# Antibody Fv variants against a bacterial DUF3343 domain-containing protein

Target, a bacterial DUF3343 domain-containing protein: MTTHNDCVVLVESVSHALGAEKIIKDAGIGCKLIHVPRHLSSDCGICLRFRAEDRQRVETLLRGKLHFFEIKLL

Starting Fv: VH: QVQLQESGPGLVKPSQTLSLTCSFSGFSLSDDDVQLGWIRQPSGKGLEWLAYIMDEDSTAYNPSLKSRLTISKDTSKNQVSLKITSVTAADTAVYFCARVDRLVIDYWGQGTLVTVSS VL: DIQMTQSTSSLSASVGDRVTITCRASQRIHGALAWYQQKPGKAVKLLIYYANKLQSGVPSRFSGSGSGTDYTLTISSLQQEDFATYFCQQYNNAPVTFGQGTKLEIK

This is the structural model for those sequences.
Amino acid sequence: MTTHNDCVVLVESVSHALGAEKIIKDAGIGCKLIHVPRHLSSDCGICLRFRAEDRQRVETLLRGKLHFFEIKLL
Amino acid sequence: QVQLQESGPGLVKPSQTLSLTCSFSGFSLSDDDVQLGWIRQPSGKGLEWLAYIMDEDSTAYNPSLKSRLTISKDTSKNQVSLKITSVTAADTAVYFCARVDRLVIDYWGQGTLVTVSS
Amino acid sequence: DIQMTQSTSSLSASVGDRVTITCRASQRIHGALAWYQQKPGKAVKLLIYYANKLQSGVPSRFSGSGSGTDYTLTISSLQQEDFATYFCQQYNNAPVTFGQGTKLEIK
Repeated sequence: MTTHNDCVVLVESVSHALGAEKIIKDAGIGCKLIHVPRHLSSDCGICLRFRAEDRQRVETLLRGKLHFFEIKLL
Repeated sequence: QVQLQESGPGLVKPSQTLSLTCSFSGFSLSDDDVQLGWIRQPSGKGLEWLAYIMDEDSTAYNPSLKSRLTISKDTSKNQVSLKITSVTAADTAVYFCARVDRLVIDYWGQGTLVTVSS
Repeated sequence: DIQMTQSTSSLSASVGDRVTITCRASQRIHGALAWYQQKPGKAVKLLIYYANKLQSGVPSRFSGSGSGTDYTLTISSLQQEDFATYFCQQYNNAPVTFGQGTKLEIK
């Protein structure tokens, strides 16, 4: 059962995380910078947490703006 | 204007619980990505992160100390508290309250010295 | 845990000198690095965040650089008020960790 769970955006650097945060927040979607949880693999240890219900919106917003990212269920 | 003020006991005996309070003003924990936390500096040693707490009561602890640490907040008083159980001389340090905004420590308190001595 | 190493514990320089303080991480930290200034009796002050961004109110003679595991703080023209201890800190991974500090003594 994974209803109402959060997702994370995995990025390449803190600079990319800040860029993604601005894009998501400018669209009126809540998000928070956190450290990547231990069960996820990422080169950069910083990611953005957001509500899973916003996954499609977030993916669409970032695809046109951010060259590399991954969205995973938290 | 952001202000952080630590309050602590000064002297604590070994095996007792050390309690610290940070009184803050000029911001609220409900701001996005704002955390309040504790960092300590033993005499002649480096800085060591202890814990952070957020508005939604999410907490993070230094794993090496996690079993002895409790961080809590009282939003009605604009206070964040830290308890360290079973203290030893190794817990003697200056304790700093710190504000974290989007993972960056942007304000520190002046620190309060706590000495653990019989 | 990521260890942060400042190989120089103490450094002496004259007013007007260019000073470089180095910091090495035990693994890559992807630019998630801050520099702090600590003076006795005063609150610790943030100088640089995200490896190379200058905090508001910090003089422009301070700058940061580096990537991967190797980072530097540069003071381009040392002033009398720059006598202090300087710490680096990584925040790429929890627990966040600090370098041991470099004490800058002005001749």

Numbering is sequential along each chain. The target site combines helical residues (V14, S15, L18, E21, K25), strand residues (K32 to H35, I46, R49) and loops that include E12, S13 and S42 to G45. Initially, heavy D33, E56 and R102 form salt bridges with the target, and heavy L103 rests on its strands. The light chain covers target V14, L18, H35 and the loop around D43.

All structures and binding changes are computed predictions, not measurements. Each variant is compared with its parent sequence, the best design up to that point.

## Light-chain contacts around target V14

Light Y50W, in CDR-L2, moves predicted binding in neither direction. Tryptophan keeps the tyrosine's contacts with target V14 and L18 and also reaches I46, while light H30 gains contact with target V14 but lets go of D43 and C44. The gains and losses may cancel, and the mutation is not kept.

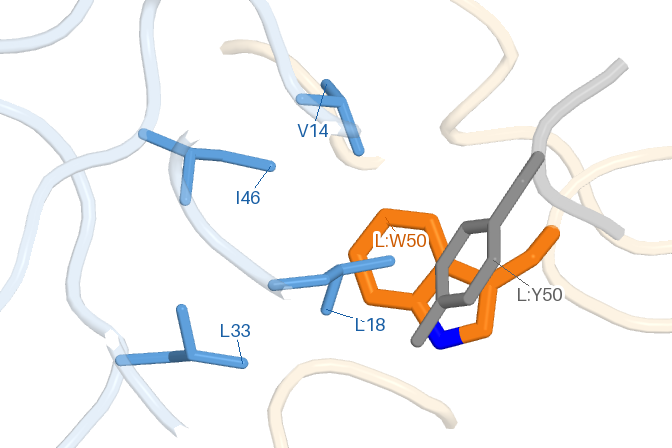
Light Y50W is shown with the old side chain in gray, the new one in orange, and target V14, L18, L33 and I46 in blue. In every panel, a dashed line is a polar contact in that particular model; the discussion ignores those that don't recur across predictions.

With light Y50N, the binder is predicted to be tighter than the parent sequence. Asparagine gives up target L18, stays against V14 and forms a hydrogen bond to S15. A small amide may suit this partly polar stretch of helix better than either aromatic ring. The mutation is carried forward.

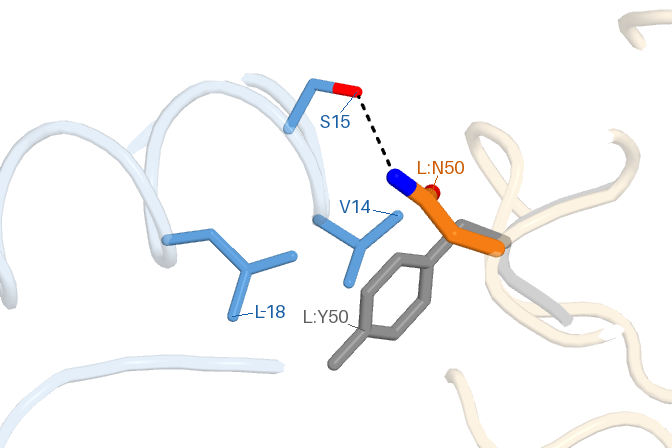
Light Y50N is shown with target V14, S15 and L18.

Light G31N, in CDR-L1, is probably indistinguishable from the parent sequence in modelled binding. Like glycine, asparagine only grazes target V14, so the added side chain finds no new partner. Neighboring light H30 loses its backbone hydrogen bond with V14 at no evident cost. Glycine stays.

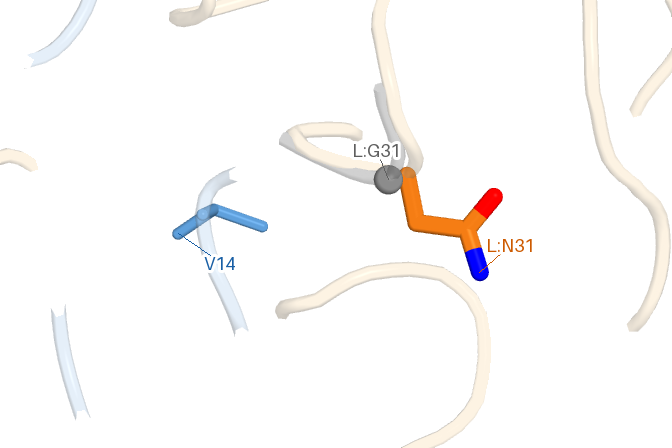
Light G31N is shown beside target V14.

## Heavy-chain contacts around target E21 and K25

Within CDR-H1, heavy D33S does not appreciably alter predicted affinity. Aspartate forms a salt bridge with target K25, touches K32 and hydrogen-bonds to the L33 backbone, but it also lies near the negative E21. Serine keeps only a faint contact with K32, and heavy D32 trades its K25 salt bridge for a backbone hydrogen bond to K32. Relief of repulsion plausibly offsets the lost contacts, and the parent sequence stands.

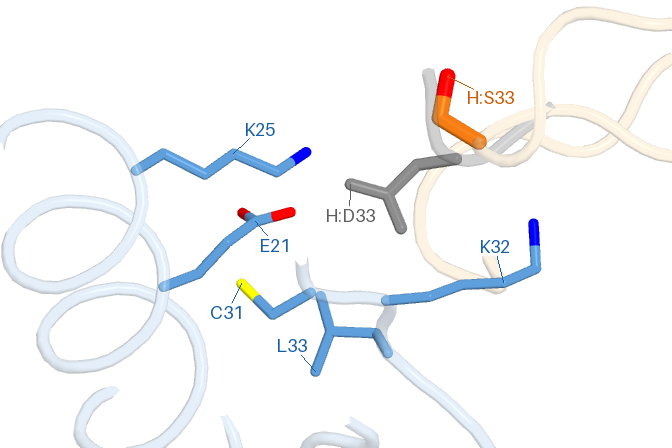
Heavy D33S is shown with target E21, K25, K32 and L33.

Introducing heavy R102K in CDR-H3 is expected to leave binding intact. Lysine preserves the salt bridge to target E21 and the contact with L33, adds L18, and comes near the positive K25. A few contacts elsewhere lapse, including that of heavy L103 with target H35. Either basic residue appears adequate, and arginine is retained.

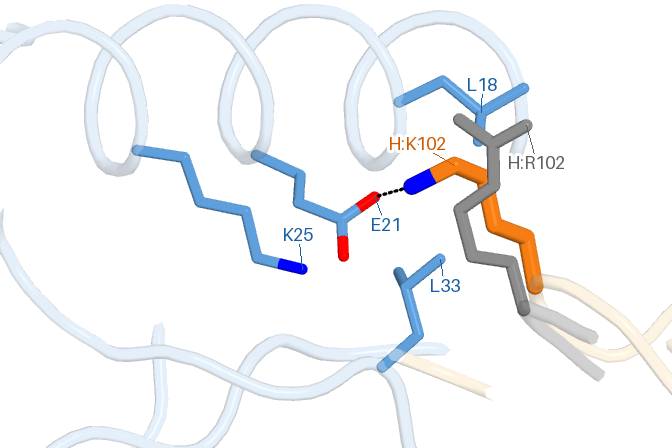
Heavy R102K is shown with target L18, E21, K25 and L33.

Heavy D33N pushes predicted binding upward. Asparagine forfeits the salt bridge to target K25 but keeps the K32 contact and the hydrogen bond to the L33 backbone, and it now hydrogen-bonds to E21. The likely advantage is that it removes a negative charge near E21 while preserving contacts that serine loses. The mutation enters the parent sequence.

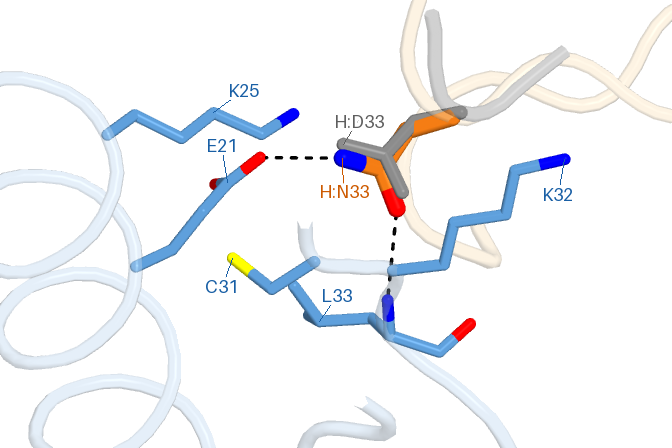
Heavy D33N is shown with target E21, K25, K32 and L33.

With heavy R102Y, the binder is predicted to be far looser than the parent sequence. Tyrosine lies against target L18, E21 and L33, but offers E21 only a hydrogen bond in place of arginine's salt bridge. Contacts elsewhere with target K32, V14 and S15 also disappear. Since lysine is tolerated, the positive charge seems to be what matters. Arginine stays.

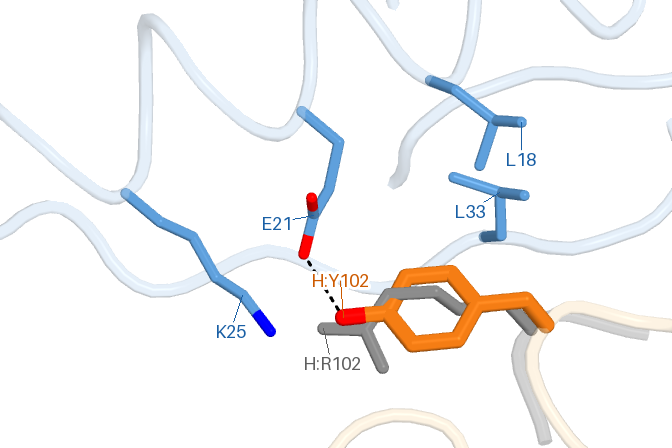
Heavy R102Y is shown with target L18, E21, K25 and L33.

## Light-chain loops and the heavy-chain periphery

Light N92H, in CDR-L3, also gives much looser modelled binding. Asparagine skims target H35 and D43 to I46, whereas histidine presses against C44 and G45 and hydrogen-bonds to the G45 backbone. Meanwhile, light H30 loses its contact with target C44 and its backbone bond with V14. The ring may crowd out H30, although the contacts do not fully explain so large a drop. The mutation is discarded.

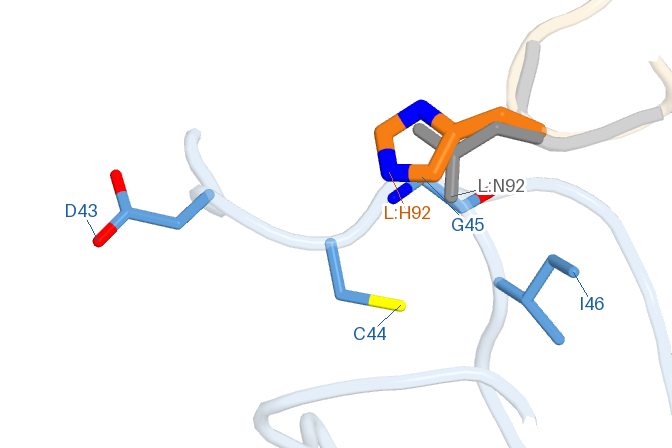
Light N92H is shown with target D43, C44, G45 and I46.

Within CDR-L1, light A32G leaves computed affinity about the same. Removing the methyl group leaves this position only marginally in touch with target V14, while light N50 gains contact with that residue and may compensate. Alanine is retained.

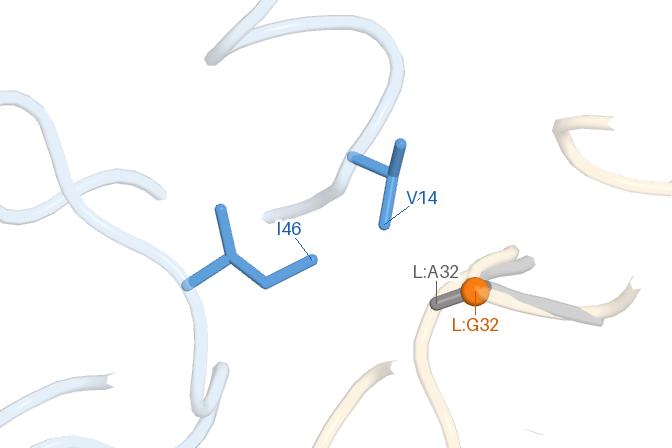
Light A32G is shown with target V14 and I46.

Introducing heavy E56Y in CDR-H2 is predicted to lower binding. Although the glutamate pairs with target K32 and R49 in the starting model, it has no persistent target contact in the parent sequence, and tyrosine makes none either. Direct contacts therefore do not explain the decline, though a loss of longer-range attraction to those basic residues is possible. Glutamate stays.

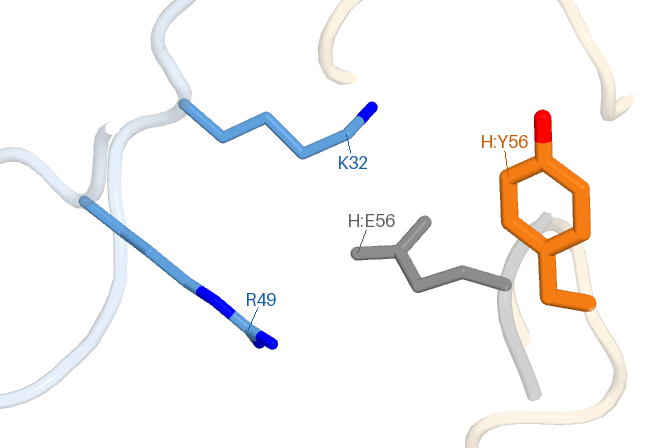
Heavy E56Y is shown with target K32 and R49.

Light N93R, in CDR-L3, moves predicted binding upward. Asparagine only brushes target H35 and G45, but arginine lies along G45 and hydrogen-bonds to the backbone of S42 and D43. Light N92 also gains a hydrogen bond to the target G45 backbone. Arginine's length and hydrogen-bond donors probably let it reach loop carbonyls that asparagine cannot. The mutation is carried forward.

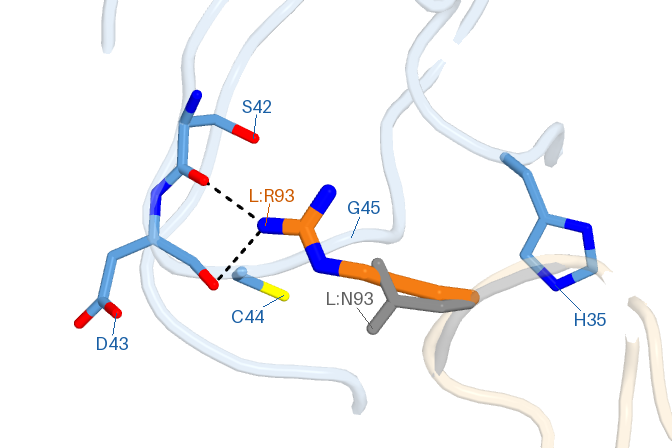
Light N93R is shown with target H35 and S42 to G45.

With light A94Y, the binder is expected to be far looser than the parent sequence. Alanine simply rests against target H35, while tyrosine adds a hydrogen bond to it and extends to G45 and I46. The Fv shifts on the target, bringing heavy Q35 and M54 into contact. However, heavy N33 loses its bond to the target L33 backbone, and heavy R102 and L103 lose their packing against target E21 and I34, respectively. The ring appears too large for the original arrangement, and alanine stays.

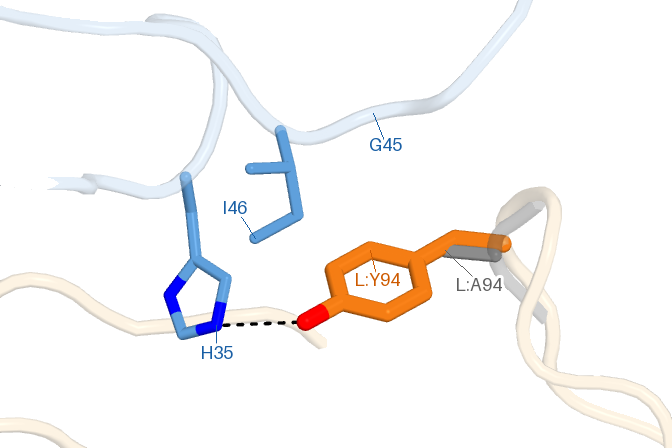
Light A94Y is shown with target H35, G45 and I46, with the old binder superimposed on the new pose.

## CDR-H3, CDR-H1 and CDR-L3 across the site

Heavy D101H, in CDR-H3, is probably indistinguishable from the parent sequence in predicted binding. Neither side chain consistently reaches the target. Nearby, heavy R102 gains contact with target L33 and is no longer close to K25, while heavy N33 loses its hydrogen bond to target E21. These indirect effects may balance, and the mutation is not kept.

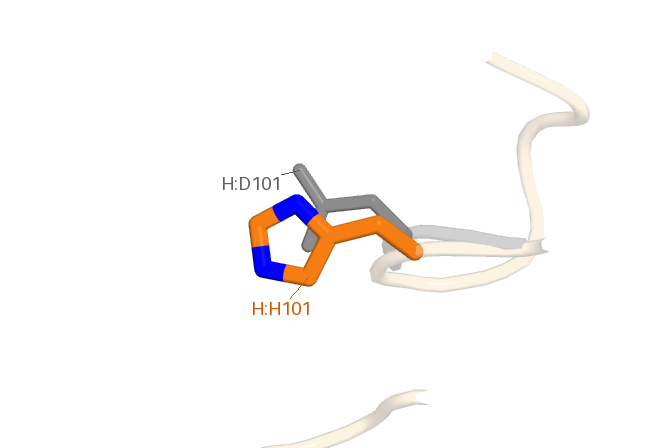
Heavy D101H is shown with no target residue near enough to be drawn.

Within CDR-H1, heavy N33L decreases predicted affinity. Leucine touches target K25 but loses the K32 contact, and its side chain cannot hydrogen-bond to E21 or the L33 backbone. Heavy D32 also loses its salt bridge to target K25. Together with the serine variant, this suggests that neutrality alone is not enough and that the amide itself contributes. Asparagine is retained.

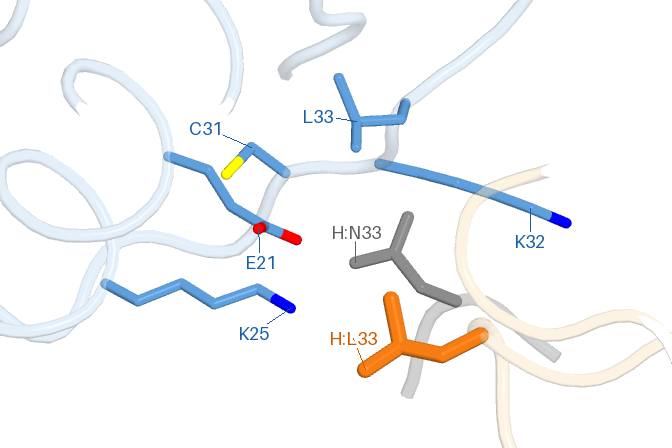
Heavy N33L is shown with target E21, K25, K32 and L33.

Introducing light R93L is expected to lower binding. Leucine loses the hydrogen bonds to the backbone of target S42 and D43 and, like the original asparagine, makes only glancing contact with H35 and G45. This supports the inference that the position needs both reach and polarity. Arginine stays.

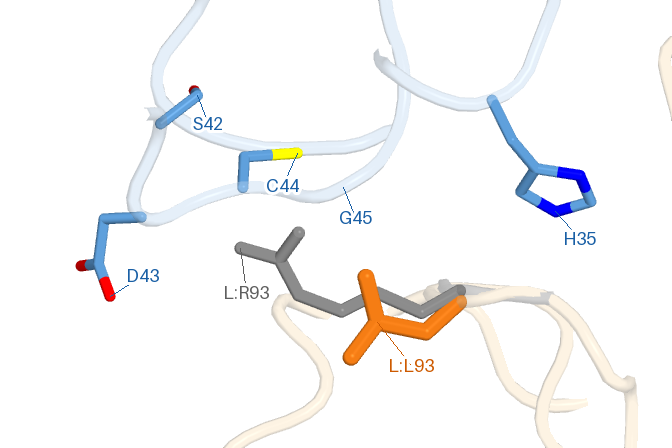
Light R93L is shown with target H35 and S42 to G45.

Light Y91T, in CDR-L3, pushes predicted binding neither up nor down. Threonine loses the ring's contact with target I46, and light N50 loses its hydrogen bond to target S15. The backbone hydrogen bond to target H35 persists, which may explain why a much smaller side chain is tolerated. The parent sequence is unchanged.

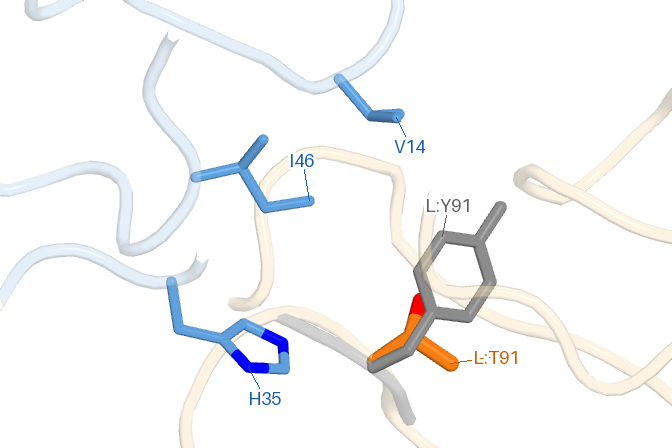
Light Y91T is shown with target V14, H35 and I46.

With light Y91F, modelled binding is likely on par with the parent sequence. Phenylalanine keeps the backbone bond to target H35 and the I46 contact, and adds V14. Light A32 loses its contact with target V14, and light N50 its bond to target S15. The tyrosine hydroxyl appears dispensable, but the mutation brings no gain and is not kept.

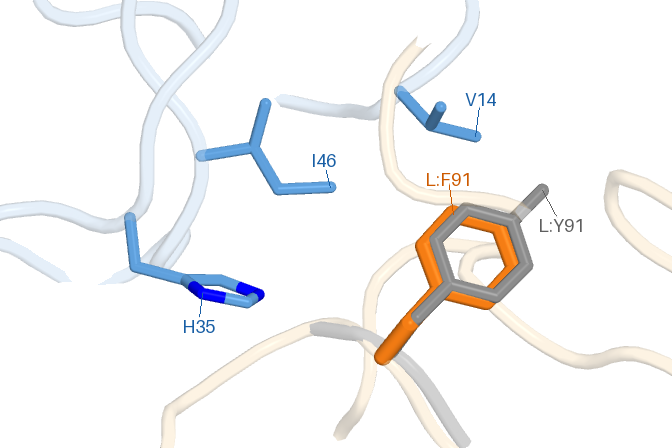
Light Y91F is shown with target V14, H35 and I46.

## The whole interface

The best design is light Y50N + heavy D33N + light N93R. It is predicted to bind far better than the starting Fv, and its interface is modelled with confidence.

Final Fv: VH: QVQLQESGPGLVKPSQTLSLTCSFSGFSLSDDNVQLGWIRQPSGKGLEWLAYIMDEDSTAYNPSLKSRLTISKDTSKNQVSLKITSVTAADTAVYFCARVDRLVIDYWGQGTLVTVSS VL: DIQMTQSTSSLSASVGDRVTITCRASQRIHGALAWYQQKPGKAVKLLIYNANKLQSGVPSRFSGSGSGTDYTLTISSLQQEDFATYFCQQYNRAPVTFGQGTKLEIK

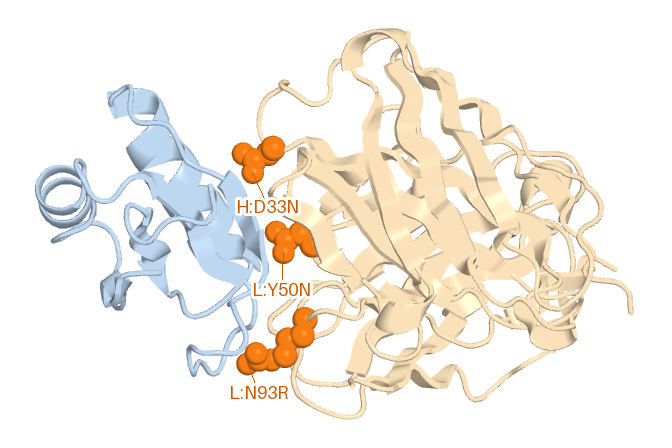
The final complex is shown with the target in pale blue, the binder in pale orange and the side chains that differ from the start as orange spheres.

On the heavy chain, the predictions favor a positive residue at position 102, arginine or lysine, to pair with target E21. They also favor a neutral amide at heavy 33, able to hydrogen-bond to the target L33 backbone without repelling E21. Glutamate is preferred to tyrosine at heavy 56, for reasons the contacts leave open. Heavy D32 pairs with target K25, and heavy L103 covers target L33, I34, H35 and I46, although no variant tests either position.

On the light chain, the predictions favor a long hydrogen-bond donor at position 93, where arginine reaches the backbone of target S42 and D43. At light 50, beside target V14 and S15, they prefer asparagine to an aromatic ring, though its bond to S15 can lapse without evident cost. Light R28 and H30, both untested, also engage the target loop at D43. Light 31, 32 and 91 and heavy 101 tolerate the mutations tried.

The predictions disfavor leucine in place of the hydrogen-bonding residues at heavy 33 and light 93. They most strongly disfavor an uncharged ring at heavy 102 and larger, ring-bearing side chains at light 92 and 94, where new local contacts come with the loss of others across the interface.